The target is a DUF5615 domain-containing protein. Its site is a patch of helix and loop that mixes acidic and nonpolar side chains, and the binder is an antibody Fv. All structures and outcomes here are computer predictions, not measurements.

Target sequence: MSAPSSQPVELALDEMFSPKIAEVLRERGHTVVAVVERLDLRAMTDDDLYTWATAERHWLLTENAKDFRPIMLRALQSDSATAGLLFTSSRTFLRSRHNPAPLIEAVHAWLLKGPPAPPLTEDWLFRATD

Starting binder: VH: EVQLQQSGAELARPGASVKLSCKASGYVSRFSLFQWVKQRPGQGLEWIGAINAYFGRTRYIQNFKGKATLTADKSSSTAYMQLSSLASEDSAVYYCARDSSRDTSTGLAYWGQGTSVTVSS VL: DIVMTQSPASLSMAIGEKVTIRCITSTDAGKFFNWYQQKPGEPPKLLISEATKLQPGVPSRFSSSGYGTDFVFTIENMLSEDVADYYCLQLNVRPFTFGGGTKLEIK

Backbone model:
Amino acid sequence: MSAPSSQPVELALDEMFSPKIAEVLRERGHTVVAVVERLDLRAMTDDDLYTWATAERHWLLTENAKDFRPIMLRALQSDSATAGLLFTSSRTFLRSRHNPAPLIEAVHAWLLKGPPAPPLTEDWLFRATD
Amino acid sequence: EVQLQQSGAELARPGASVKLSCKASGYVSRFSLFQWVKQRPGQGLEWIGAINAYFGRTRYIQNFKGKATLTADKSSSTAYMQLSSLASEDSAVYYCARDSSRDTSTGLAYWGQGTSVTVSS
Amino acid sequence: DIVMTQSPASLSMAIGEKVTIRCITSTDAGKFFNWYQQKPGEPPKLLISEATKLQPGVPSRFSSSGYGTDFVFTIENMLSEDVADYYCLQLNVRPFTFGGGTKLEIK
Repeated sequence: MSAPSSQPVELALDEMFSPKIAEVLRERGHTVVAVVERLDLRAMTDDDLYTWATAERHWLLTENAKDFRPIMLRALQSDSATAGLLFTSSRTFLRSRHNPAPLIEAVHAWLLKGPPAPPLTEDWLFRATD
Repeated sequence: EVQLQQSGAELARPGASVKLSCKASGYVSRFSLFQWVKQRPGQGLEWIGAINAYFGRTRYIQNFKGKATLTADKSSSTAYMQLSSLASEDSAVYYCARDSSRDTSTGLAYWGQGTSVTVSS
Repeated sequence: DIVMTQSPASLSMAIGEKVTIRCITSTDAGKFFNWYQQKPGEPPKLLISEATKLQPGVPSRFSSSGYGTDFVFTIENMLSEDVADYYCLQLNVRPFTFGGGTKLEIK
């Protein structure tokens, strides 16, 4: 009899996000990687990054729903494995590269709550309440 | 721990081709890059290029485009470098290297022992 | 074209002395900067990554500082086992670029 999965959520931050966000979240005990801090990931196209996230069971935080949702839909249509997509926008988190604190708190809260249950493969990041 | 086993020494004539191999074993991410570095006798290190074995994506320094061809077999965790049209300046030790972990930006953390290529008439 | 200037090219030091090696790169490397030690007949060994991060098992007498274009590597209290060639590497902008090397010897 296998134990239920208790694996923590693993999250990758797309190229638009500061590596400082990932550093702070790791200090808080989360498994988070920023694309910009990884030499292998920085070289990937969106398709390759999505394939990587799928294989490594990472959710992918991105502002670029326009590019990533079609990639996820093609994977669903072909009965391929999918990665979760966590969407946000620069309107929700203004200047997050220079003032990352609101984004850090929102991601932290999302990681504590956990992703939506399968079969849901996308979610939206909301500002955390004080 | 990652280990990189490189193929044995090569002795070749000018104009020939050789194909070097680098097999990764141990705890290694299948998405990490294999990177290749040249070192001529008594000289420094020169980055040649890299291949992502999972996706087959390659990058080369300009001087090695047409000289080196990088390929990989993801099922065996093995990268290959073919050197073509060999000349005396291609005589060197060739290293492969890899990153230690997906959670770091360490780059070229683990190195193979090197393969000596000697081009002689 | 990226230029990496590593100095000095060679250095003779007595045991217990402080070793200083500098690399200046023509491109902004940020923190994507590594230092390697190479002994004869061996592959390079990574000592320091991300400009300042000491690798596991590397003695604390090794350190490095810098960000962007100017980087300094230091060995406090040189030991005979530190005799080697040393190389810096920028790995922010392709092509990744090594310094010319520093040969460290015992005086």

H: and L: mark heavy- and light-chain residues, numbered sequentially along each chain; residues without a prefix are the target's. Each mutant is compared with the parent, the best design so far.

## H:F55Y

Would H:F55Y make a stronger or a weaker candidate for binding? Much weaker, the model predicts. In the parent, H:F55 in CDR-H2 rests against M44, D48 and T51, whereas the mutant cannot be placed reliably on the target. Tyrosine adds only a hydroxyl, which may be hard to accommodate there.

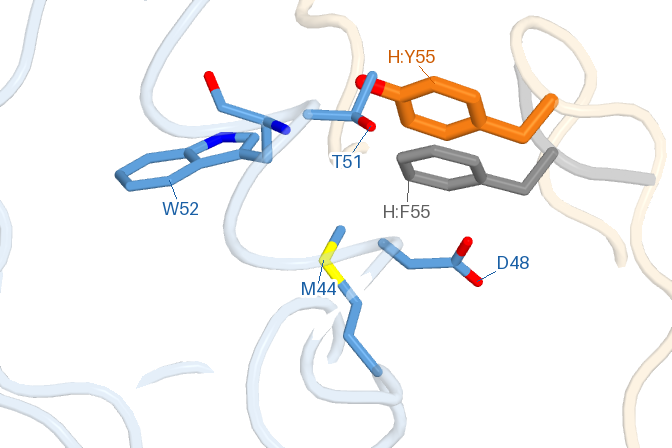
H:F55Y overlaid on the parent's pose near M44, D48, T51 and W52, with the old side chain gray, the new one orange and target residues blue. Only one of the repeated predictions is pictured each time, with dashes for its possible hydrogen bonds; only those that persist from model to model count as bonds in the text.

## H:L33E + H:R102I

Is H:L33E + H:R102I a predicted gain, loss or wash? A large loss. H:L33 in CDR-H1 lies against D40, while H:R102 in CDR-H3 forms a salt bridge with E56 and a backbone hydrogen bond to R38. The mutant has no dependable pose. Glutamate beside D40 could be repelled, and isoleucine cannot pair with E56, but the two effects cannot be separated.

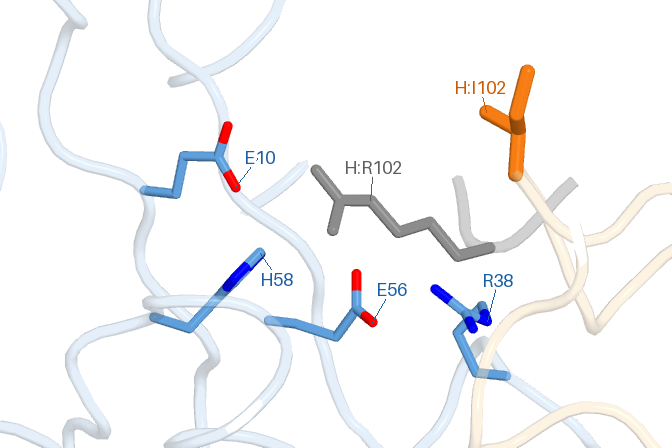
H:R102I overlaid on the parent's pose, with E10, R38, E56 and H58.

## H:R30P + H:R102E

Does H:R30P + H:R102E make this a weaker binder in the model? Yes, weaker. Both arginines, including H:R30 in CDR-H1, pair with E56 in the parent, and the mutant's placement is uncertain. Removing both positive charges while adding an acid may be responsible, though proline could also distort the loop.

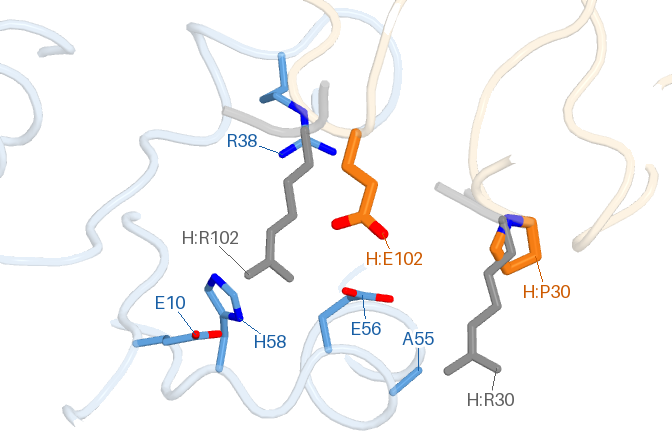
H:R102E and H:R30P, with E10, R38, A55, E56 and H58.

## H:F31R + H:R102Q

Is any binding penalty expected from H:F31R + H:R102Q? Yes, a heavy one. H:F31 in CDR-H1 nestles against W52, A55 and E56, and the model finds no convincing arrangement for the mutant. Arginine is probably a poor substitute on this largely nonpolar surface, but H:R102Q also removes a charged partner of E56, so neither takes the blame alone.

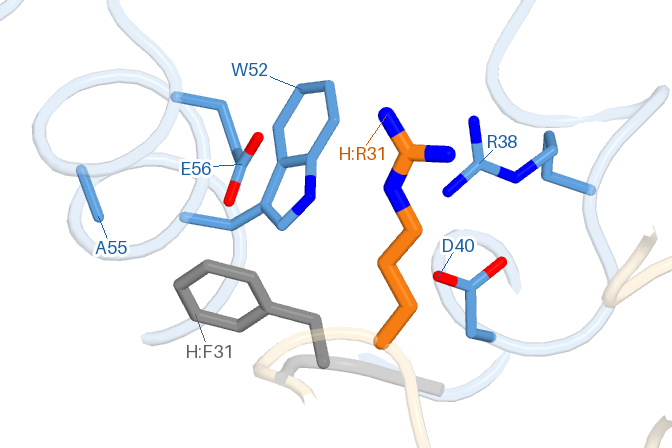
H:F31R, with R38, D40, W52, A55 and E56.

## H:R59K + H:D103Y

Does H:R59K + H:D103Y push predicted affinity up or down? Up. H:R59 in CDR-H2 only grazes A43, and lysine makes no lasting contact. In CDR-H3, H:D103 just brushes R38, whereas tyrosine lies against R26, T31 and V33. H:S105 also gains a backbone-to-backbone hydrogen bond with E37. The ring's new packing is the likelier cause, although this pair cannot establish that. The mutant becomes the parent.

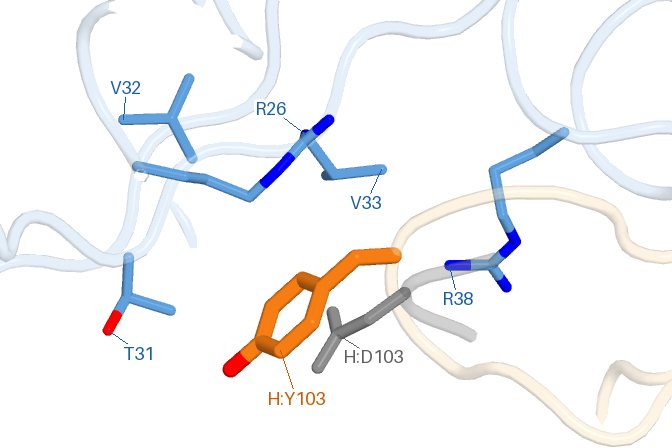
H:D103Y, with R26, T31, V32, V33 and R38.

## L:V93T

Does L:V93T make the modelled binder stickier? No, about equally sticky. Neither valine nor the similarly shaped threonine keeps a contact with the target from this CDR-L3 position, so the added hydroxyl presumably has little to act on. The parent stays.

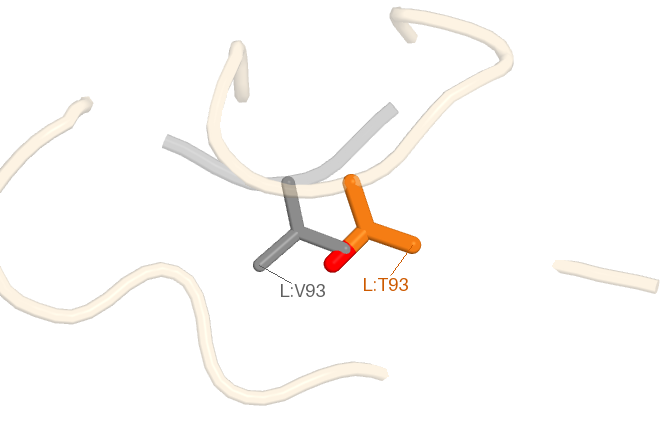
L:V93T, with no target residue near enough to be drawn.

## H:R30Y + H:F55Y

Would H:R30Y + H:F55Y be a stronger or a weaker candidate? Far weaker, by prediction. In this parent, H:R30 only skims A55 and E56, while H:F55 still sits against M44, D48 and T51. The mutant yields no trustworthy pose. H:F55Y alone did likewise earlier, so it may be enough to explain the result.

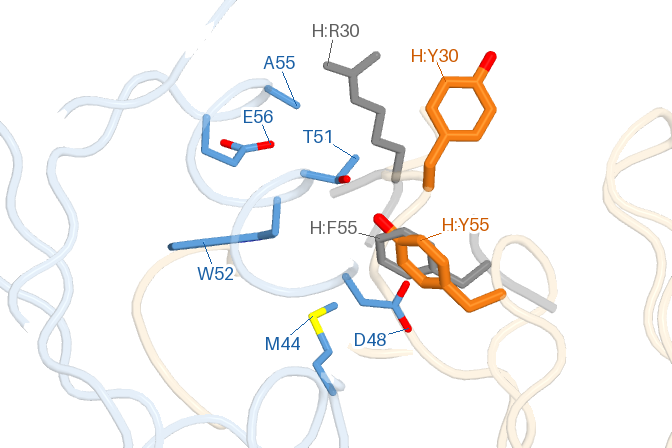
H:F55Y and H:R30Y, with M44, D48, T51, W52, A55 and E56.

## L:N92E + L:F96W

Gain, loss or wash for L:N92E + L:F96W? A computed wash. In CDR-L3, the hydrogen bond from L:N92 to R42 becomes a salt bridge, and tryptophan leans on L39 as L:F96 does. Each mutation keeps the same partner, and an exposed salt bridge is often worth little more than a hydrogen bond. Neither is carried forward.

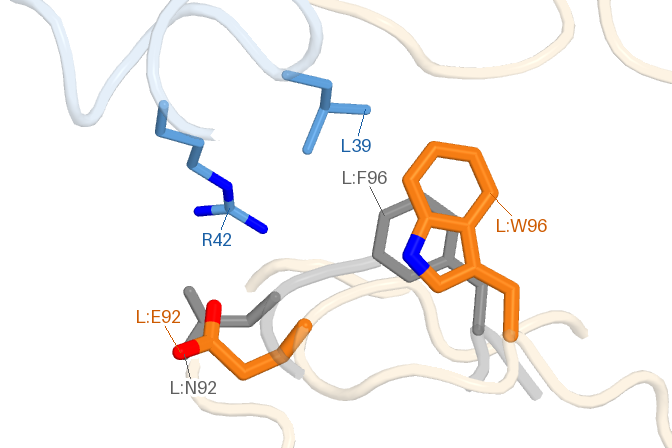
L:F96W and L:N92E, with L39 and R42.

## H:G107T

Is H:G107T expected to weaken binding? Yes, it is. H:G107 in CDR-H3 hardly reaches L39, and threonine packs against it, but H:D99 now sits close to the like-charged D40. That repulsion, or the loss of glycine's flexibility, may outweigh the added contact.

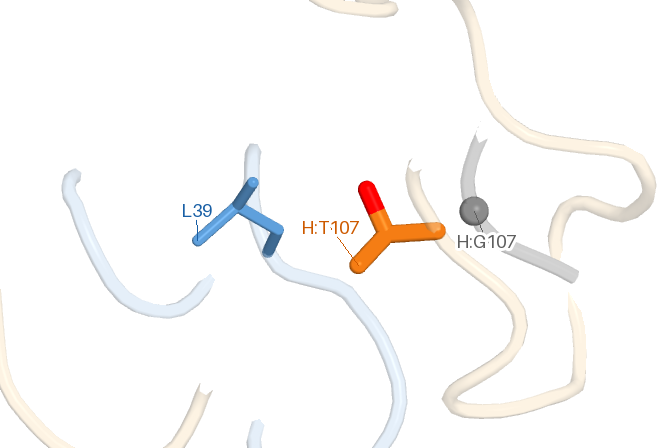
H:G107T, with L39.

## H:T104V

Any predicted penalty from H:T104V? None; it brings a large bonus. Both side chains lie against E37 from CDR-H3, and L:K31 in CDR-L1 gains a salt bridge to that glutamate. Valine swaps a hydroxyl for a methyl, which may suit the hydrocarbon stem of E37 and leave its charged tip to the lysine. This mutant is the new parent.

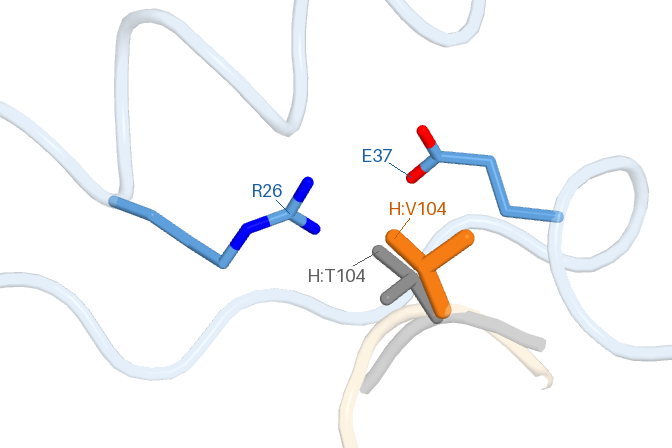
H:T104V, with R26 and E37.

## H:Y103N

Which way does H:Y103N move computed affinity? Sharply down. Tyrosine covers R26, T31 and V33, while asparagine holds no steady contact. Like the original aspartate, it is small and polar, and probably cannot span that surface. This isolates the position and supports tyrosine's part in the earlier gain.

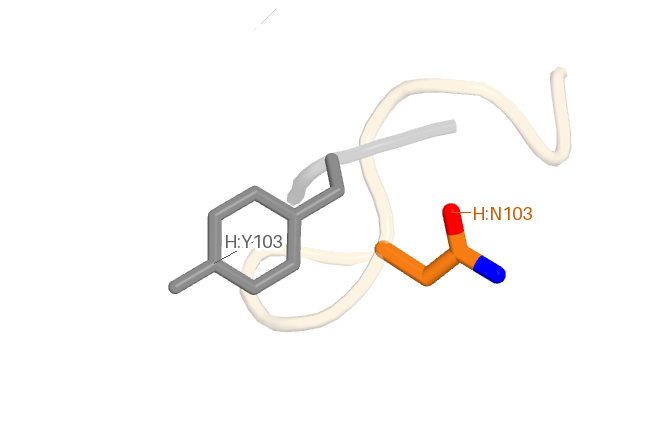
H:Y103N, with the parent overlaid on the mutant's pose and no target residue near enough to be drawn.

## H:L33Y

Is the binder predicted to be stickier with H:L33Y? No, about as sticky as before. Tyrosine rests on D40 as leucine does. Elsewhere, H:R102 gains a salt bridge with E10 and H:Y103 reaches V32, but L:F96 loses L39. These shifts may cancel, and the parent is retained.

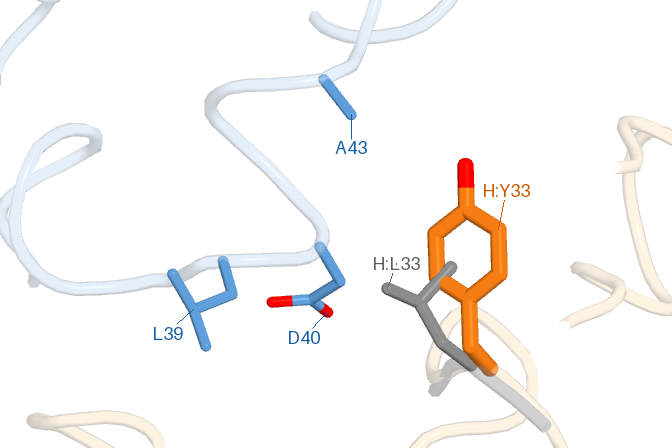
H:L33Y, with L39, D40 and A43.

## H:F55P

Is H:F55P a stronger or a weaker candidate? Weaker, according to the model. Proline keeps the contact with D48 but gives up M44 and T51. H:Y54 now meets T51 and H:S105 meets R38, which apparently cannot make up for the broad phenyl ring.

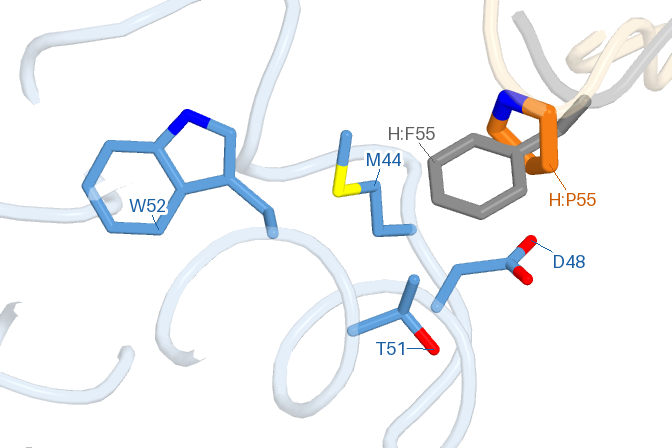
H:F55P, with M44, D48, T51 and W52.

## H:R102K + L:K53R

Does H:R102K + L:K53R come out as a gain, a loss or a wash? A predicted wash. In this parent, H:R102 holds R38 through a backbone hydrogen bond, which lysine preserves. Position L:53 in CDR-L2 has no stable contact with either side chain. Both swaps conserve charge, and neither is kept.

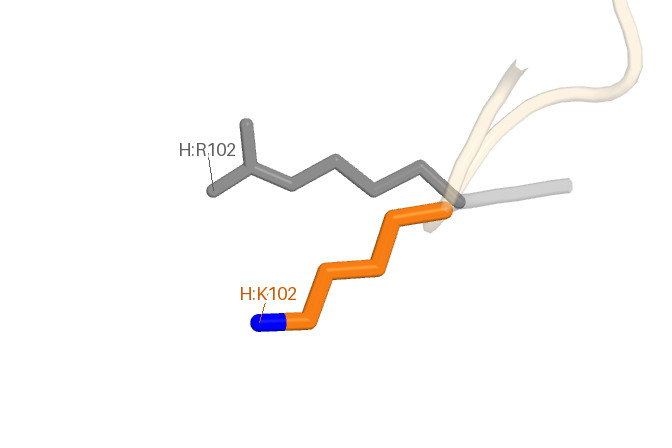
H:R102K, with no target residue near enough to be drawn.

## H:R30N

Does H:R30N weaken modelled binding? No, it is roughly equivalent. Arginine forms a salt bridge with E56 in this parent, and asparagine loses touch with the target, while H:Y54 picks up T51. Either the salt bridge contributes little or the new contact offsets it. The parent is unchanged.

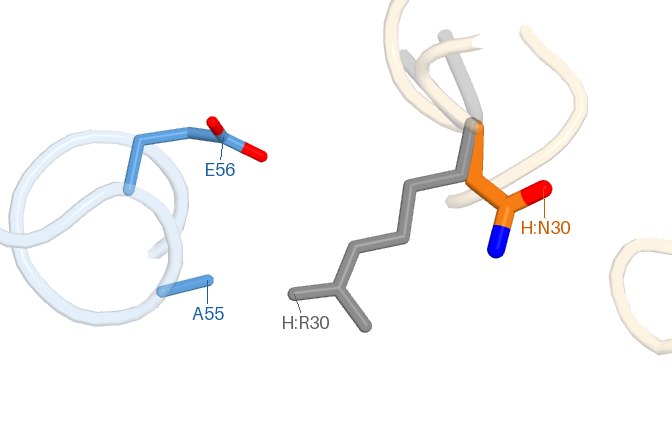
H:R30N, with A55 and E56.

## H:R30Y + H:F55N

Does the model foresee a binding penalty from H:R30Y + H:F55N? Yes, a penalty. Tyrosine at H:30 trades the salt bridge for packing against E56. Asparagine at H:55 touches and hydrogen-bonds to D48 but abandons M44 and T51. H:N52 gains a hydrogen bond to the backbone of D40, H:Y54 meets W52 and H:Y103 meets V32, yet H:F31 loses W52, A55 and E56. Losing the packing of both phenylalanines plausibly dominates, though neither mutation is tested alone.

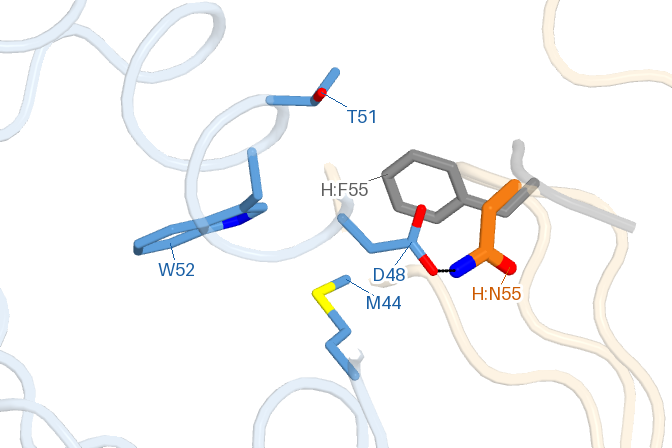
H:F55N, with M44, D48, T51 and W52.

## The resulting design

The best design overall carries H:R59K + H:D103Y + H:T104V. It is predicted to bind far better than the starting antibody, with moderate confidence in the modelled interface.

Final binder: VH: EVQLQQSGAELARPGASVKLSCKASGYVSRFSLFQWVKQRPGQGLEWIGAINAYFGRTKYIQNFKGKATLTADKSSSTAYMQLSSLASEDSAVYYCARDSSRYVSTGLAYWGQGTSVTVSS VL: DIVMTQSPASLSMAIGEKVTIRCITSTDAGKFFNWYQQKPGEPPKLLISEATKLQPGVPSRFSSSGYGTDFVFTIENMLSEDVADYYCLQLNVRPFTFGGGTKLEIK

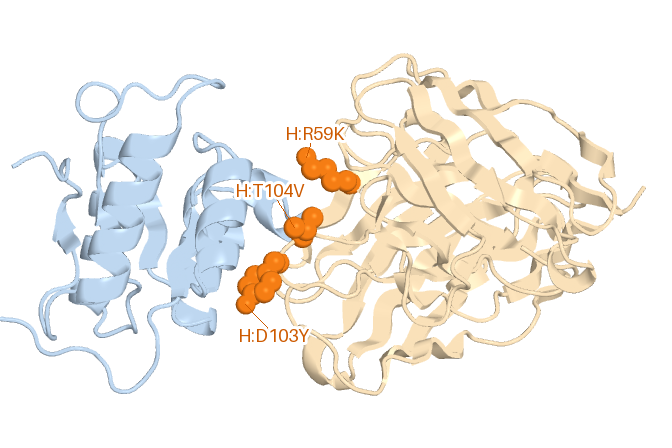
The final complex, with the target pale blue, the binder pale orange and side chains that differ from the start as orange spheres.

## What this target wants

The predictions favor a broad aromatic side chain at H:103, over R26, T31 and V33, and a small nonpolar one at H:104, against E37, with L:K31 supplying the opposite charge. They favor phenylalanine at H:55, on M44, D48 and T51, and probably at H:31, on W52, A55 and E56, although that position is only changed in a pair.

Around these, H:R57 pairs with D48, H:S105 hydrogen-bonds to the backbones of E37 and L39, L:F32 rests on E37, and L:L91 and L:F96 cover L39, all without being tested individually. There appears to be latitude for asparagine at H:30, tyrosine at H:33, threonine at L:93, and glutamate at L:92 together with tryptophan at L:96.

The predictions disfavor tyrosine or smaller residues at H:55, a small polar residue at H:103 and threonine in place of H:G107. Acids near D40 and loss of the positive charge at H:102 also look risky, though both are seen only alongside other changes.